A binder for vitellogenesis-inhibiting hormone from Armadillidium vulgare faces a largely helical site where hydrophobic side chains lie among charged ones. It must cover the nonpolar surface without leaving those charges deprived of both water and partners.

Target sequence: YNIPLGWGRRDMPGCLGVLGNRDLYDDVSRICSDCQNVFRDKNVESKCRSDCFSTSYFETCIMALDLAEKISDYKLHASILKE

Starting nanobody (VHH): EVQLVESGGRLVRTGGSLRLSCAASGFTISSYITGWFRQAPGKEREVVAAISYSSGITWHADFVKGRFTISRDNAKNTVYLQMNSLKPEDTAVYYCAAIRYDPYNPGGSHAYWGQGTQVTVSS

Co-folded model of the target and the binder:
């Protein structure tokens, strides 16, 4: 199978797993966007998205949205996207 | 009137311990996600620890894991940060926050912030 070279390297470095997993990307991306609405601080959203949603800010945003029960699921989804 | 008031910050030596307190008034703290943030001069504010209101699950940032513990006393409407094995890198103003998120009405989401308490760790 062929993966377009521009997806993982150009658009989101280190996020090769977005190819074929757009639903997972949309879910985790929404966490960071909604987190911005809570804190109204653009640094929070950008840090939440950094390193393909693998920084501690992603976990912070999961907690801020009161999604702690699902934190393992969201972290798994982010790890799939990073691959 | 809604208020969060931090206290307990002071100068301590490396390896020391402190407990920070954040007393809430005008709202019930257990109905909010609560957390601690810190900001050193010239640096961005960073999250230290948080408690989910619905599950009570706690989360701690990797840079404080094993050293800091967040807790909540609902009877006193207060959240705490127990800080052990303090390092000079922990020097910062510490802020508590109480967060409400409404997924069905995001415009109603908000956060309350305290004024901050200074922690200084000397070598």
């Amino acid at each position: 199978y062929n993966i377009p070279l521009g997806w993982g390297r150009r658009d989101m470095p280190g996020c090769l797993g977005v190819l074929g997993n757009r639903d997972l990307y949309d879910d985790v991306s929404r966490i960071c966007s909604d987190c911005q609405n809570v804190f109204r601080d653009k640094n929070v959203e950008s840090k939440c998205r950094s390193d393909c949603f693998s920084t501690s800010y992603f976990e912070t945003c999961i907690m801020a949205l009161d999604l702690a029960e699902k934190i393992s699921d969201y972290k798994l989804h982010a790890s799939i996207l990073k691959e | 009137e809604v208020q969060l008031v931090e206290s307990g910050g002071r100068l301590v030596r490396t390896g020391g311990s402190l407990r920070l307190s954040c007393a809430a008034s005008g709202f019930t703290i257990s109905s909010y996600i609560t957390g601690w943030f810190r900001q050193a001069p010239g640096k961005e504010r960073e999250v230290v620890a948080a408690i989910s209101y619905s599950s009570g699950i706690t989360w701690h940032a990797d840079f404080v894991k094993g050293r800091f513990t967040i807790s909540r006393d609902n009877a006193k409407n207060t959240v705490y940060l127990q800080m052990n094995s303090l390092k000079p890198e922990d020097t910062a103003v510490y802020y508590c926050a109480a967060i409400r998120y409404d997924p069905y009405n995001p415009g109603g989401s908000h956060a309350y912030w305290g004024q901050g308490t200074q922690v200084t760790v000397s070598s």

Numbering runs sequentially along each chain, without an antibody scheme. All structures and binding effects described here are computed predictions, not measurements.

## Mutant 1: position 53

The first mutation is Y to G at position 53 in CDR2, where the tyrosine rests against target D66 and makes a backbone hydrogen bond to it. The predicted effect is neutral, so the starting design remains the current lead. Glycine hardly reaches D66, and binder S54 loses its bond there, but a new hydrogen bond from binder S55 to target E69 may compensate.

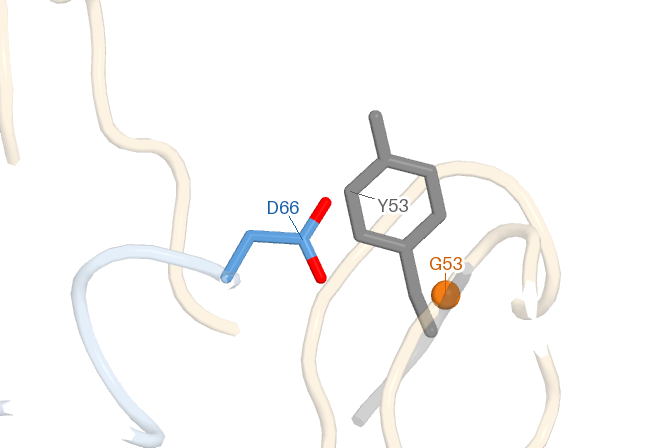
Y to G at position 53 beside target D66, with the old side chain gray, the new residue orange and target residues blue. These views use one predicted model apiece and draw its polar contacts as dashes; some don't hold up in repeat predictions, and the text doesn't count them.

## Mutant 2: position 110

H to K at position 110 replaces a CDR3 histidine that grazes target V38. No change is predicted, and the mutation is dropped. Lysine is just as peripheral, apparently finding no partner for its charge.

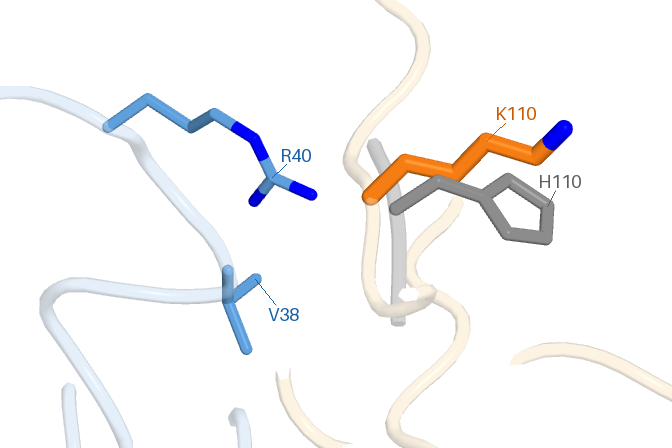
H to K at position 110, with target V38 and R40.

## Mutant 3: positions 54 and 99

S to R at position 54 accompanies I to L at position 99. The CDR2 serine hydrogen-bonds to target D66, while the CDR3 isoleucine lies against target V38 and F39. The pair ties with the current lead in silico and is set aside.

Leucine adds target A64, and binder D62 gains a salt bridge to target K75, but binder positions 53 and 54 lose their bonds to D66. Gains and losses may cancel.

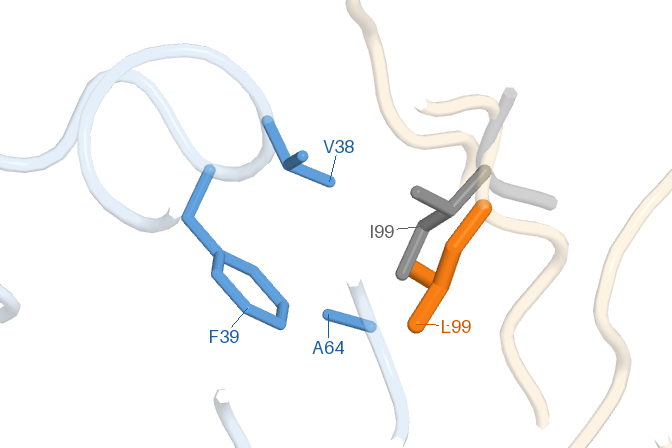
I to L at position 99, with target V38, F39 and A64.

## Mutant 4: positions 52 and 55

CDR2 receives S to L at position 52 and S to N at position 55. The first serine hydrogen-bonds to target D66, and the second brushes target E69. Predicted binding holds level, and neither mutation is kept.

Leucine meets target M63 and A68, and asparagine hydrogen-bonds to E69. The loss of bonds from binder positions 52 and 53 to D66 plausibly offsets these additions.

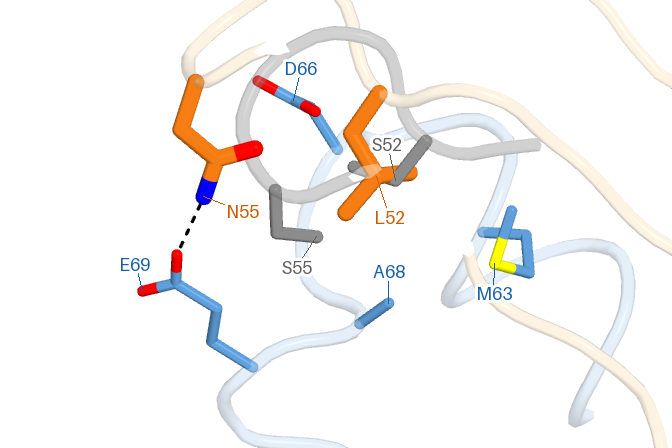
S to L at position 52 and S to N at position 55, with target M63, D66, A68 and E69.

## Mutant 5: position 33

I to T at position 33 alters a CDR1 side chain that presses against target D66. The result is a predicted gain, and this mutant becomes the current lead. Threonine hydrogen-bonds to D66. It is branched like isoleucine, but its hydroxyl probably suits a carboxylate better than bare hydrocarbon does.

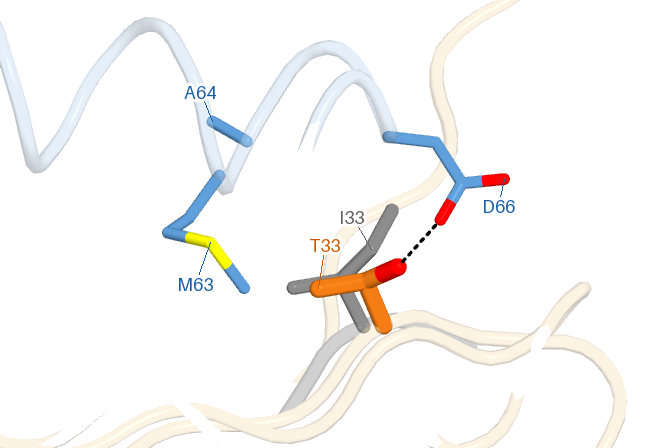
I to T at position 33, with target M63, A64 and D66.

## Mutant 6: position 107

G to A at position 107 adds a methyl group where the CDR3 backbone hydrogen-bonds to target R40. It is expected neither to help nor to hurt, so glycine stays. The bond persists, and new contacts from neighboring binder residues to target D34 and N37 seem to add little.

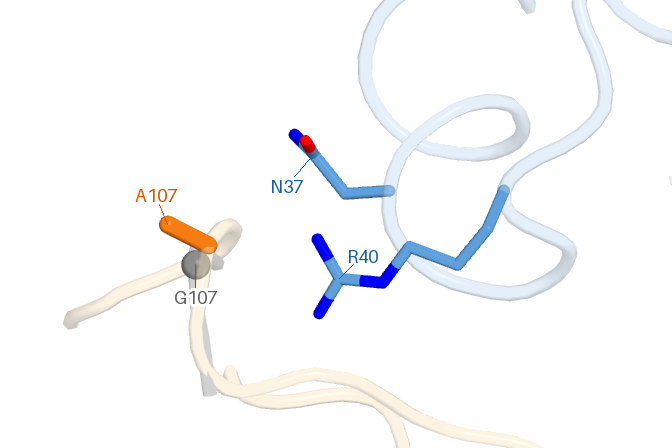
G to A at position 107, with target N37 and R40.

## Mutant 7: positions 59 and 109

W to I at position 59 is paired with S to D at position 109. The CDR2 tryptophan covers target E59, M63 and I71. The CDR3 serine touches target V38 and bonds through its backbone to target R40. With no net change predicted, the current lead stands.

Aspartate forms a salt bridge to R40, as does binder R45 to target D41. However, isoleucine falls short of I71 and binder T33 loses its bond to target D66, which may erase any benefit.

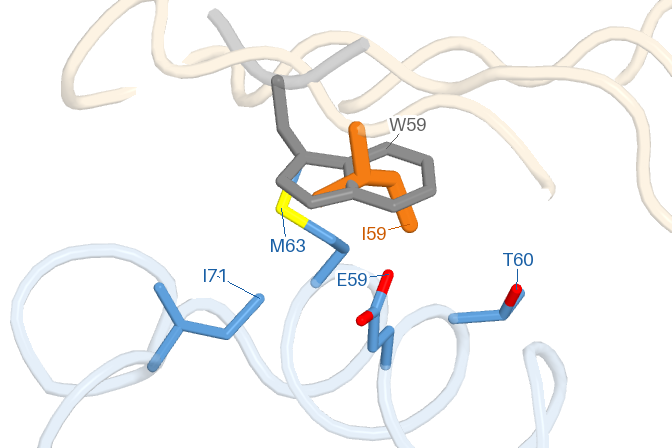
W to I at position 59, with target E59, T60, M63 and I71.

## Mutant 8: position 104

Y to R at position 104 changes a CDR3 residue with no lasting target contact. The predicted effect is slightly positive, and the mutation is carried forward. Arginine has no stable partner either, and some framework packing disappears, so the contacts do not explain the gain.

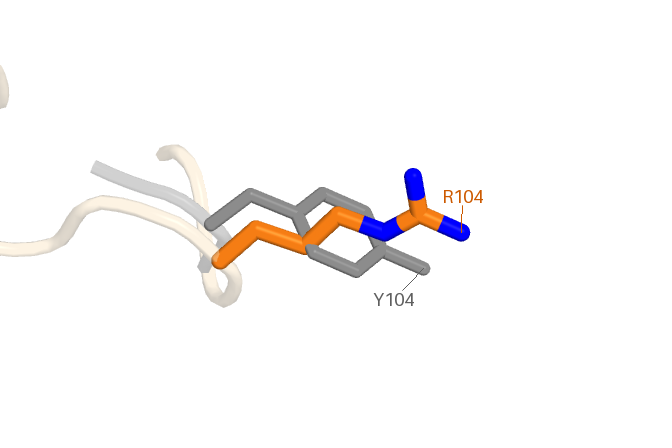
Y to R at position 104, with no target residue near enough to draw.

## Mutant 9: position 53

Y to N at position 53 replaces the tyrosine whose packing and backbone hydrogen bond engage target D66. The mutant underperforms in silico and is discarded.

Asparagine scarcely meets D66, binder T33 loses its bond there, and packing against target M63 and F39 thins. Because glycine is tolerated in the starting design, disturbance of these neighbors is a likelier cause than loss of the ring alone.

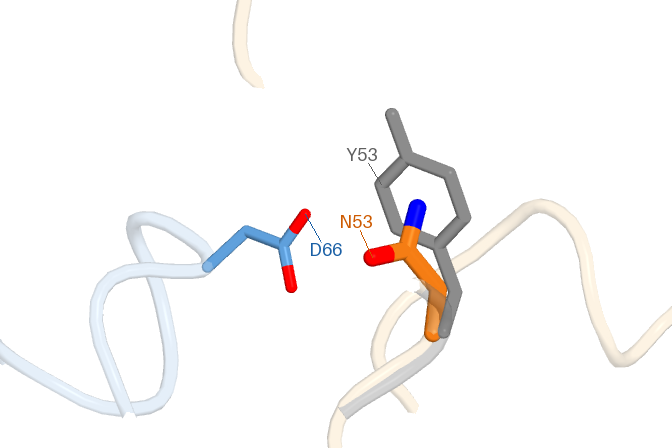
Y to N at position 53, with target D66.

## Mutant 10: positions 99 and 107

I to M at position 99 comes with G to A at position 107. The isoleucine contacts target V38, F39 and A64, and the glycine backbone bonds to target R40. A slight predicted gain brings both into the current lead.

Both positions keep their partners, while contacts shift elsewhere: binder F37 trades target F39 for T60, and binder W59 reaches target I71. Flexible methionine may let the surfaces settle together, but it is never tested alone.

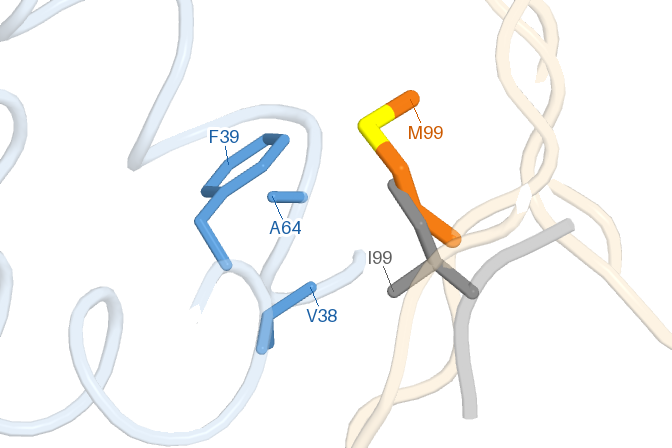
I to M at position 99, with target V38, F39 and A64.

## Mutant 11: positions 55 and 110

S to T at position 55 joins H to R at position 110. The serine only skims target E69, as the histidine does target N37 and V38. Together the mutations are expected to help, and both are kept.

Threonine makes no persistent contact, and arginine stays at the margin, now also near target R40. Binder V47 gains a backbone hydrogen bond to target S56, and binder A111 takes over from M99 against V38. The benefit may therefore be indirect, and neither mutation can be credited separately.

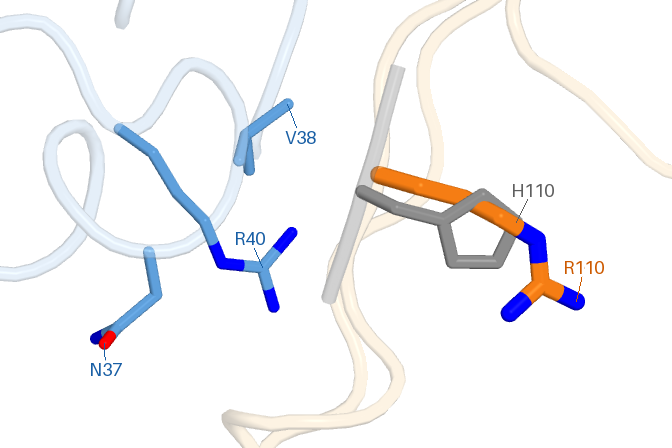
H to R at position 110, with target N37, V38 and R40.

## Mutant 12: position 110

R to W at position 110 replaces the arginine lying loosely beside target N37, V38 and R40. The predicted loss is large, so arginine stays. Tryptophan rests on V38 and hydrogen-bonds to its backbone, but the nanobody docks differently, suggesting that the bulky ring fits the previous arrangement poorly.

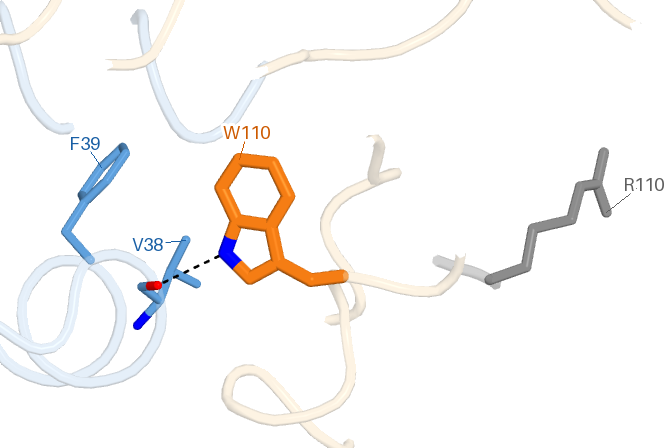
R to W at position 110, with target V38 and F39 and the old binder overlaid on the new pose.

## Mutant 13: positions 110 and 111

R to W at position 110 now accompanies A to V at position 111. Next to the peripheral arginine, the alanine touches target V38 and F39 and shares a backbone-to-backbone hydrogen bond with V38. The predicted effect is strongly negative, and the pair is rejected.

The binding orientation again changes, with tryptophan on V38 and F39 and valine disengaged. Tryptophan alone gives a large predicted loss, so valine's share is uncertain.

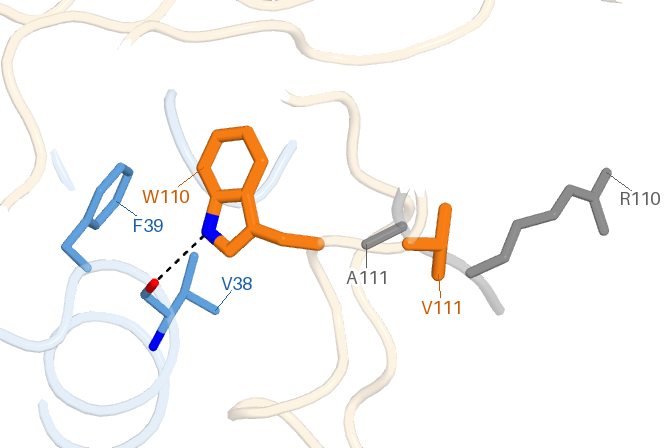
R to W at position 110 and A to V at position 111, with target V38 and F39 and the old binder overlaid on the new pose.

## Mutant 14: position 106

P to Y at position 106 replaces a CDR3 proline lying against target N37. The mutant matches the current lead in silico and is not adopted. Tyrosine keeps N37 and adds packing and hydrogen bonds to target R40. Binder A107 loses its own bond to R40, so one contact may simply replace another.

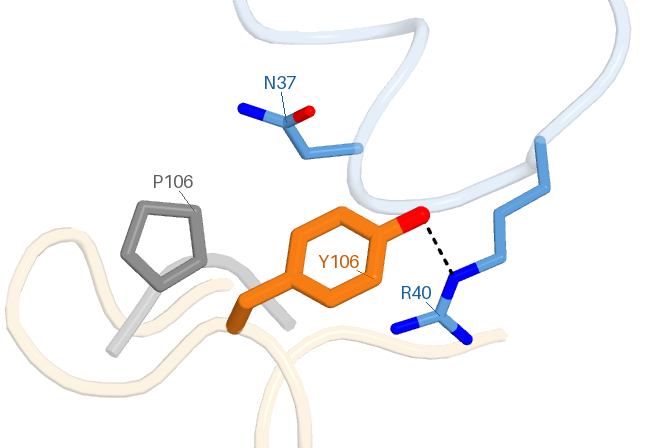
P to Y at position 106, with target N37 and R40.

## What the predictions favor

The best design is mutant 11, which far outperforms the start in silico, although its modelled interface carries only moderate confidence. Its new residues are T33, T55, M99, R104, A107 and R110.

Final sequence: EVQLVESGGRLVRTGGSLRLSCAASGFTISSYTTGWFRQAPGKEREVVAAISYSTGITWHADFVKGRFTISRDNAKNTVYLQMNSLKPEDTAVYYCAAMRYDPRNPAGSRAYWGQGTQVTVSS

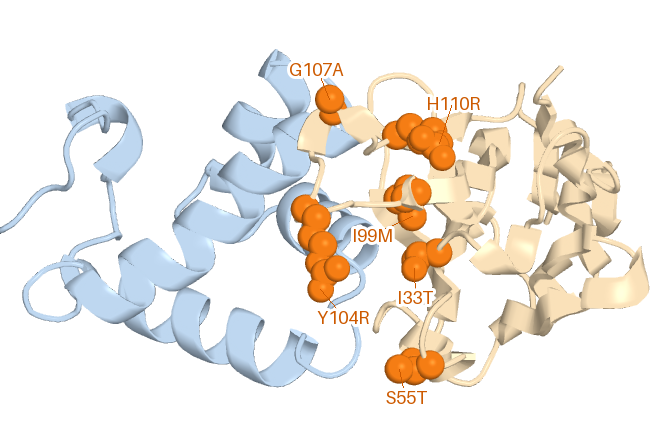
The final complex, with the target pale blue, the binder pale orange and side chains that differ from the start as orange spheres.

The predictions favor small hydroxyl side chains around target D66, supplied by binder T33, S52 and S54, with Y53 alongside. Nonpolar and aromatic groups cover the helices: binder W59 meets target M63 and I71, while binder M99, Y101 and W113 share target V38, F39, A64 and L65. Backbone hydrogen bonds from binder positions 107, 109 and 111 hold target R40 and V38, and the acidic framework residue E44 pairs with target K47.

The predictions argue against asparagine at binder position 53 and especially tryptophan at 110, where arginine is accommodated. They also offer little reward for new contacts bought at the cost of hydrogen bonds to target D66.